# Reading a minibinder's interface with cofilin

The starting design is a 76-residue minibinder that lays its first two helices against a helix of fungal cofilin, an actin-binding protein.

Target: MASGVTASEGCISVFNDLKLSRASKWILYKISNDNKEIIVQEKADPSSAKSNQEFFEEFTSKLPSDEPRYGVFDFEFEKEDGSGKRNRIVFVNWAPDSSKIKAKMVYSTSKDALRRGLVGVQIDVQATDHDEISYESVHEKCDKLR

Starting design: SDDDKRDVIEDIAEIFFKVLRDSEEIQELANLYDRVMDNGLDDDDFDELEKFKDNLKRRGHEDAARQLEKLLRKLR

Here is the predicted structure of the unmutated complex.
């Protein structure tokens, strides 16, 4: 049904560690060069002294201008209505317009192989440029969720 | 030239990718793209692309179908 690309064994386990233990602040995924599997490219240790925004800016700086990626971010914010702090698990589908068409097609058809195993994602973000994945844009989406 | 034909095939794939929503259709496009980039277009591939063009017209994507028709003429 989908592209035949599979999520490698570590993709789901690293996500579950983030969700259940907050073992990572964010996870960056890519499809292998042979287009056979989705792999964990990088994850961030939450023990560093970075703020939520500093972690978010780091995460988005790793998104290539010319290649797609998937990502997960544990977004921490204060509700604008003053009701306290919240965390939202955000899934990012990064597909910049300058990506090669083959890569855009493969990432588009492979997304469900990963996303379906990420039980507990609360927000899905599709972005083609950095304005669509800005800290402010994602913060707004997280704050509106109820 | 072969490079010019590759550019046209890339443009065709971009048109389809913008209008297709079904993952199975996008996968079929990806498979066709790979075959054409490796081996070039044959008569069956042209027939399939004409079918896709007609399907775009039926779905109301008239501008995309017109662009596809122009690109197919460049490949002859």
């Amino acid at each position: 049904m989908a592209s035949g690309v599979t999520a490698s064994e570590g993709c789901i386990s690293v996500f579950n560690d983030l969700k259940l233990s907050r073992a990572s602040k964010w996870i960056l995924y890519k499809i292998s060069n042979d287009n056979k599997e989705i792999i964990v490219q990088e994850k961030a240790d939450p023990s560093s002294a970075k703020s939520n925004q500093e972690f978010f800016e780091e995460f988005t700086s790793k998104l290539p201008s010319d290649e797609p990626r998937y990502g997960v971010f544990d977004f921490e914010f204060e509700k604008e209505d003053g009701s306290g702090k919240r965390n939202r698990i955000v899934f990012v589908n990064w597909a910049p317009d300058s990506s090669k068409i083959k890569a855009k097609m493969v990432y588009s058809t492979s997304k469900d192989a990963l996303r379906r195993g990420l039980v507990g994602v609360q927000i899905d973000v599709q972005a083609t440029d950095h304005d669509e994945i800005s800290y402010e844009s994602v913060h707004e989406k997280c704050d509106k969720l109820r | 030239s072969d490079d010019d034909k590759r550019d046209v095939i890339e443009d065709i794939a971009e048109i389809f990718f913008k209008v297709l929503r079904d993952s199975e259709e996008i996968q079929e496009l990806a498979n066709l793209y790979d075959r054409v980039m490796d081996n070039g277009l044959d008569d069956d591939d042209f027939d399939e692309l004409e079918k896709f063009k007609d399907n775009l017209k039926r779905r109301g994507h008239e501008d995309a179908a017109r662009q596809l028709e122009k690109l197919l003429r460049k490949l002859r």

From binder helix 1, A13 and E14 touch target I101, E14 forms a salt bridge with target K104, and F17 lies across target I101, K104, M105 and S108. From helix 2, I26, L29, A30 and Y33 surround target M105, Q27 hydrogen-bonds to target T109, and D34 pairs with target K102.

All structures and effects on binding described here are computed, not measured. Each mutant is compared with the parent, the best design so far.

## The rim of the interface

Problem: What does E10Y, in binder helix 1, do?

Solution: It is expected to hurt badly. E10 only grazes target I101, yet with tyrosine the model cannot place the binder reliably. A bulky ring may fit this edge poorly, though so faint a contact explains little.

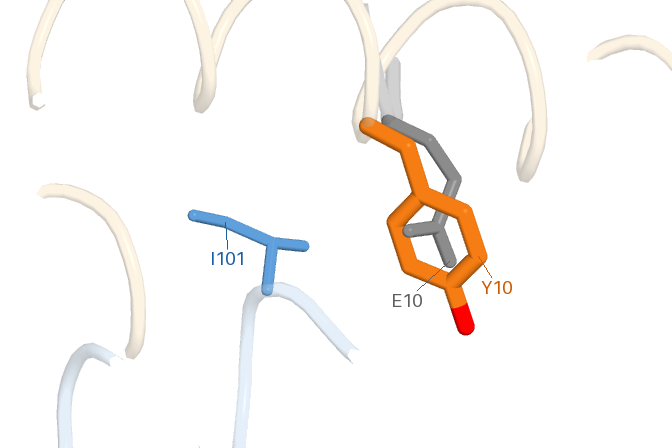
E10Y beside target I101, with the old side chain gray, the new one orange and the target's residues blue. Only one of the repeated predictions is pictured each time, with dashes for its possible hydrogen bonds; some don't hold up in repeat predictions, and the text doesn't count them.

Problem: How does E24P, at the start of helix 2, fare?

Solution: It comes out ahead in the prediction and becomes the parent. E24 brushes target M1, while proline has no lasting contact. Elsewhere, binder R21 gains target Q126, A13 leaves target I101, and I26 leaves target M105. Proline suits a helix's first turn, so it may act by steadying the binder's backbone.

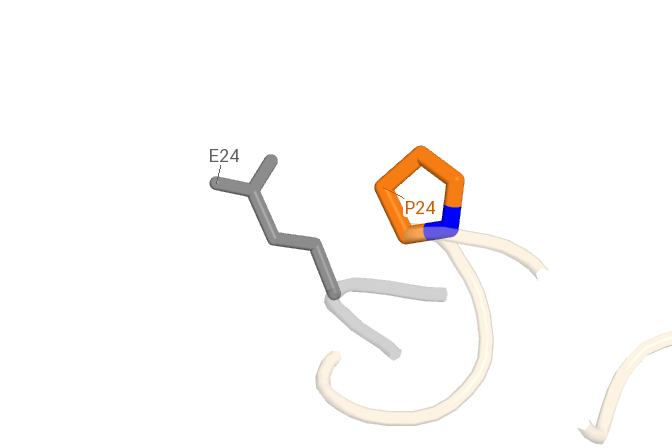
E24P, with no target residue near enough to draw.

## Around target M105

Problem: What follows from Y33F, which removes a hydroxyl in helix 2?

Solution: The swap is expected to hurt. Y33 spans target I101, K102 and M105, but phenylalanine keeps only M105. Binder L29 also loses target M105, although A13 regains target I101. The hydroxyl may help position the ring near the polar end of target K102.

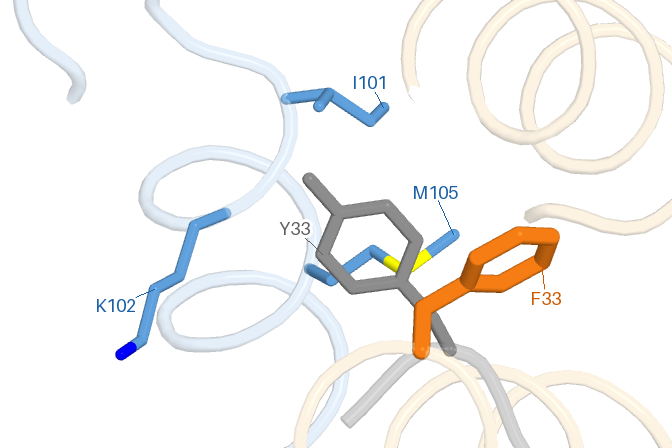
Y33F with target I101, K102 and M105.

Problem: How does L29Q, in helix 2, compare?

Solution: The prediction puts it far behind. L29 rests against target M105, and with glutamine no dependable binding arrangement emerges. A polar amide is probably a poor partner for methionine's greasy side chain.

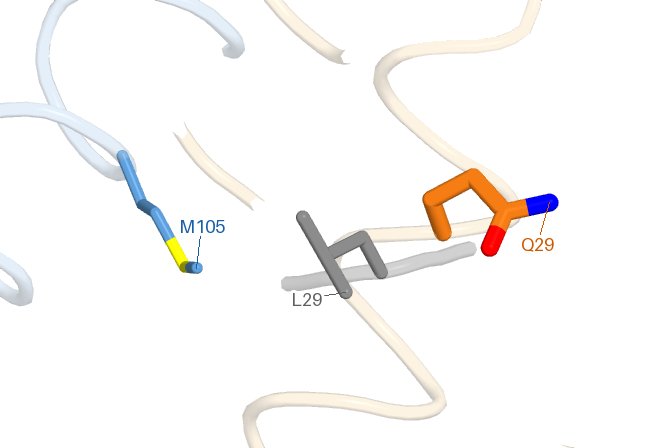
L29Q with target M105.

Problem: What happens with D22S in the connecting loop plus A30V in helix 2?

Solution: The pair comes out behind in the prediction. Serine loses D22's faint contacts with target K111 and Q126, while valine, like alanine, touches target M105. Binder E10, A13 and I26 gain contacts, but R21 loses target Q126, Q27 loses target T109, and Y33 loses target I101. Either swap could be responsible.

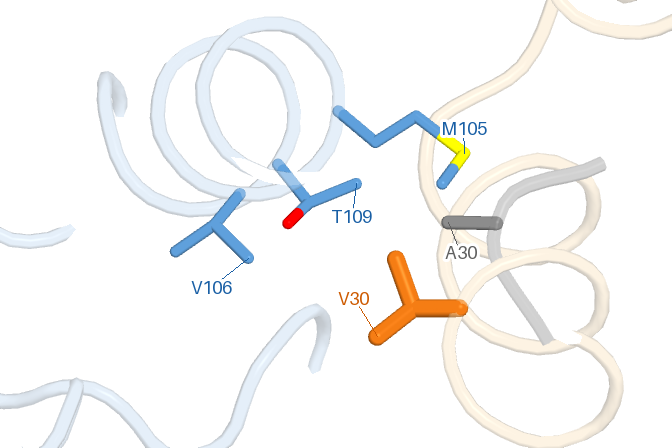
A30V with target M105, V106 and T109.

Problem: What about E14A in helix 1 together with Y33R?

Solution: This mutant is expected to hurt severely. Alanine still touches target I101 but cannot form the salt bridge to target K104. Arginine holds none of Y33's contacts, perhaps repelled by target K102. The binder shifts, and its R21, I26 and A30 lose contacts too. The swaps cannot be judged separately.

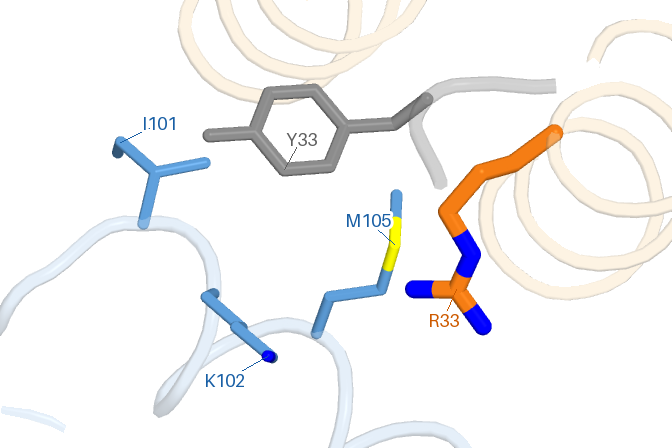
Y33R with target I101, K102 and M105.

## Along the target helix toward T109

Problem: What is the effect of Q27N, in helix 2?

Solution: The prediction is about level, so the parent stays. Q27 leans on target T109, whereas the shorter asparagine meets target A2. One peripheral contact seems to substitute for another.

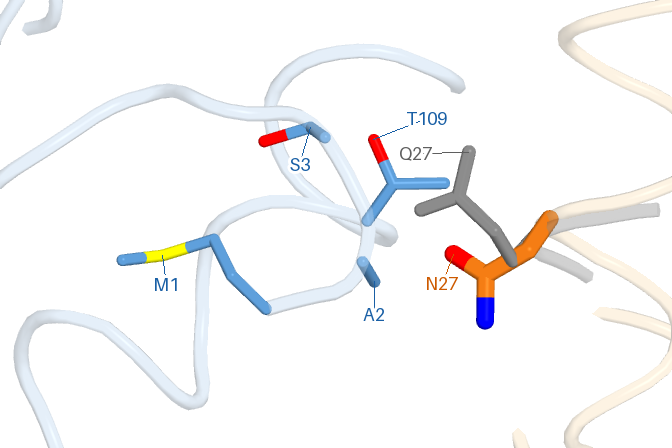
Q27N with target M1, A2, S3 and T109.

Problem: How does F17Y in helix 1, combined with S23L in the loop, perform?

Solution: The pair is expected to help, and both swaps carry forward. Tyrosine retains target I101 and K104 but gives up phenylalanine's contacts with target M105 and S108. Neither serine nor leucine at binder position 23 steadily touches the target. These contacts do not explain the gain, and neither swap can claim it alone.

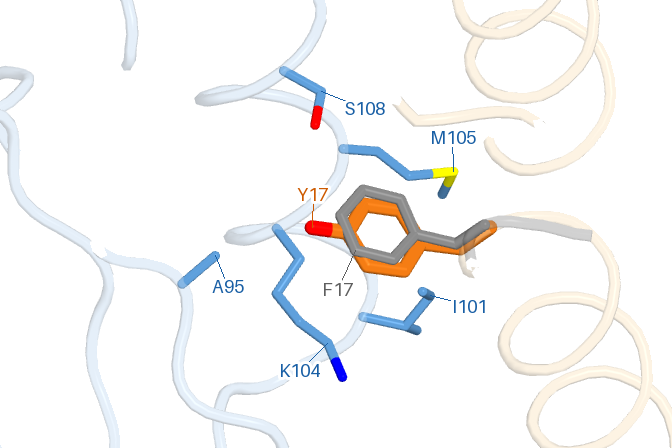
F17Y with target A95, I101, K104, M105 and S108.

Problem: Where does Q27M land?

Solution: It falls far behind in the prediction. Methionine keeps target T109 and adds target A2 and S3, so lost contacts are not the explanation. This rim may prefer a polar side chain.

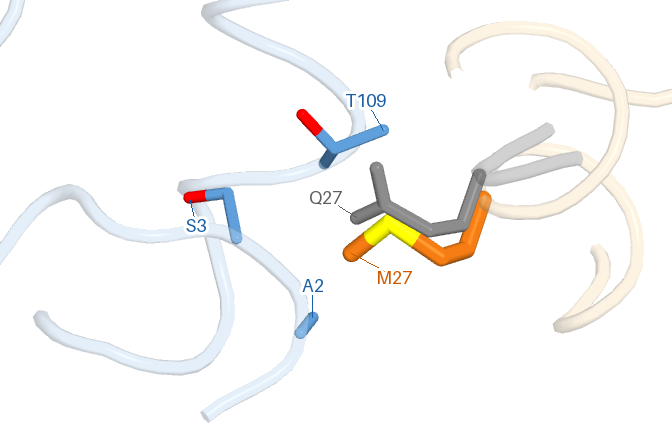
Q27M with target A2, S3 and T109.

Problem: What does Y17N do in helix 1?

Solution: It is expected to hurt greatly. Y17 covers target I101 and K104, while asparagine leaves the binder's placement uncertain. A small amide probably cannot replace the ring's broad surface against isoleucine and the carbon chain of lysine.

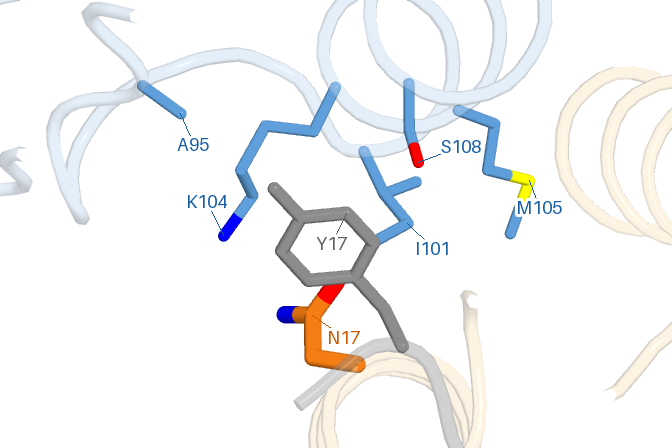
Y17N with target A95, I101, K104, M105 and S108.

Problem: And Y17L, at the same position?

Solution: This mutant comes out far behind in the prediction. With leucine replacing the ring against target I101 and K104, the model finds no convincing complex. Hydrophobicity alone appears insufficient, suggesting that aromatic size and shape matter.

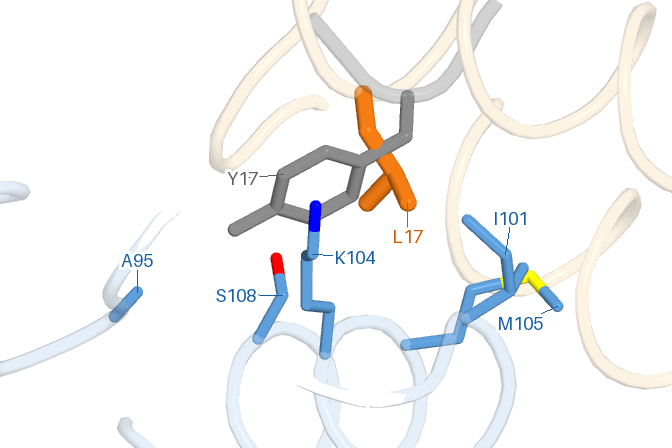
Y17L with target A95, I101, K104, M105 and S108.

Problem: How does I26Y, early in helix 2, turn out?

Solution: The swap is expected to hurt a great deal. I26 sits against target T109, and the tyrosine mutant has no trustworthy docked position. The larger ring may crowd the space between the binder and the target helix.

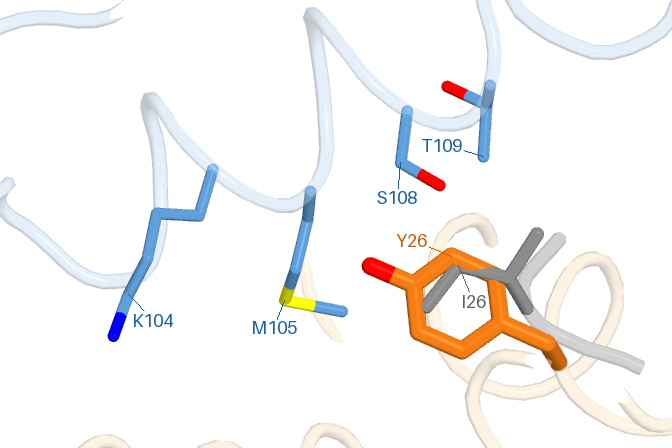
I26Y with target K104, M105, S108 and T109.

Problem: What comes of Q27R?

Solution: It makes little predicted difference and is not kept. Arginine preserves the contact with target T109 and adds a hydrogen bond to its backbone. Such a bond may gain little at an edge where water competes. Glutamine, asparagine and arginine, all polar, fare similarly here.

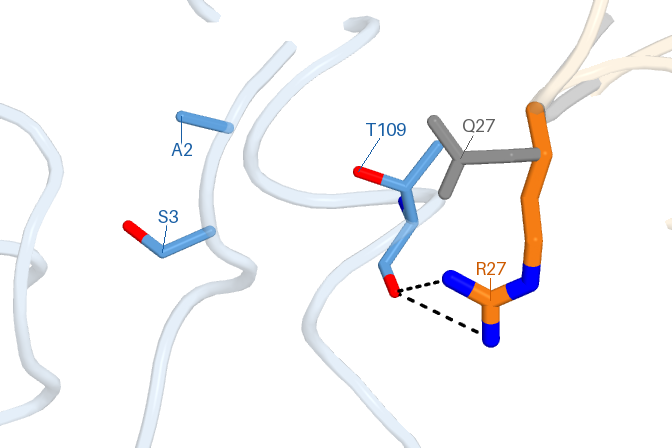
Q27R with target A2, S3 and T109.

## Across the central face and its edges

Problem: What results from pairing E14D with Y33S?

Solution: The prediction leaves this mutant far behind. In the parent, E14 touches target I101 and pairs with target K104, while Y33 covers target I101, K102 and M105. The mutant cannot be positioned with confidence. Aspartate keeps the charge with less reach, and serine removes the ring; either or both may matter.

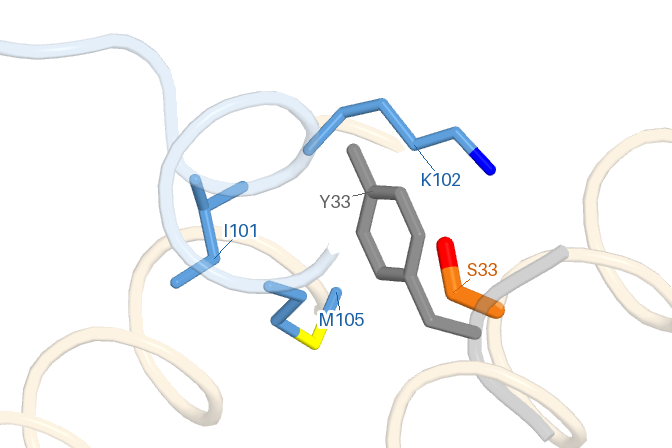
Y33S with target I101, K102 and M105.

Problem: How does A30L, in helix 2, compare?

Solution: It is expected to help and becomes the parent. Alanine touches only target M105, while leucine extends to V106 and T109 as well. Binder I26 also regains target M105. Leucine probably fills spare room along this largely nonpolar surface. The earlier valine gained no such reach, although its accompanying D22S clouds the comparison.

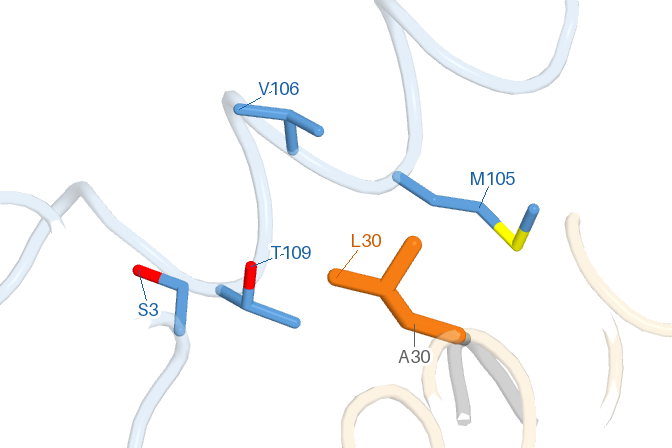
A30L with target S3, M105, V106 and T109.

Problem: What does R21S, at the end of helix 1, do?

Solution: It comes out far behind in the prediction. R21 only skims target S108, Q126 and T128, yet serine leaves no reliable model of the complex. Those light contacts hardly explain the drop; arginine might also support the binder's own structure.

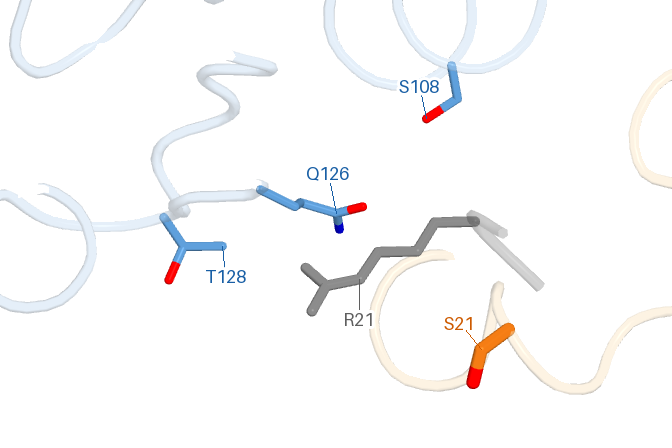
R21S with target S108, Q126 and T128.

## What this face of cofilin wants

The best design carries F17Y, S23L, E24P and A30L. It comes out far ahead of the start in the prediction, with a confidently modelled interface.

Final design: SDDDKRDVIEDIAEIFYKVLRDLPEIQELLNLYDRVMDNGLDDDDFDELEKFKDNLKRRGHEDAARQLEKLLRKLR

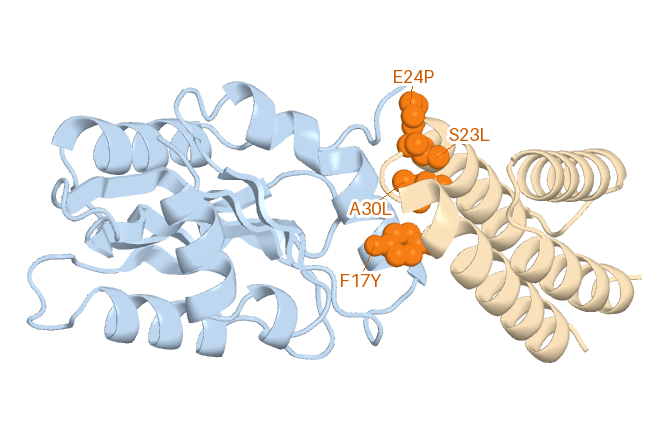
The final complex, with the target pale blue, the binder pale orange and side chains that differ from the start as orange spheres.

The predictions favor nonpolar side chains around target M105: isoleucine at binder position 26, leucine at 29, and a leucine at 30 that also reaches target V106 and T109. They favor aromatic rings on either side of target I101, with tyrosine at binder positions 17 and 33. Binder E14 and D34 flank this patch with salt bridges to target K104 and K102, although neither is tested alone.

At the margins, the predictions favor a polar residue at binder position 27, arginine at 21, and proline at the start of helix 2. They disfavor tyrosine at 10 or 26, methionine at 27, glutamine at 29, trimming R21 to serine, and giving up the ring at 17 or the hydroxyl at 33.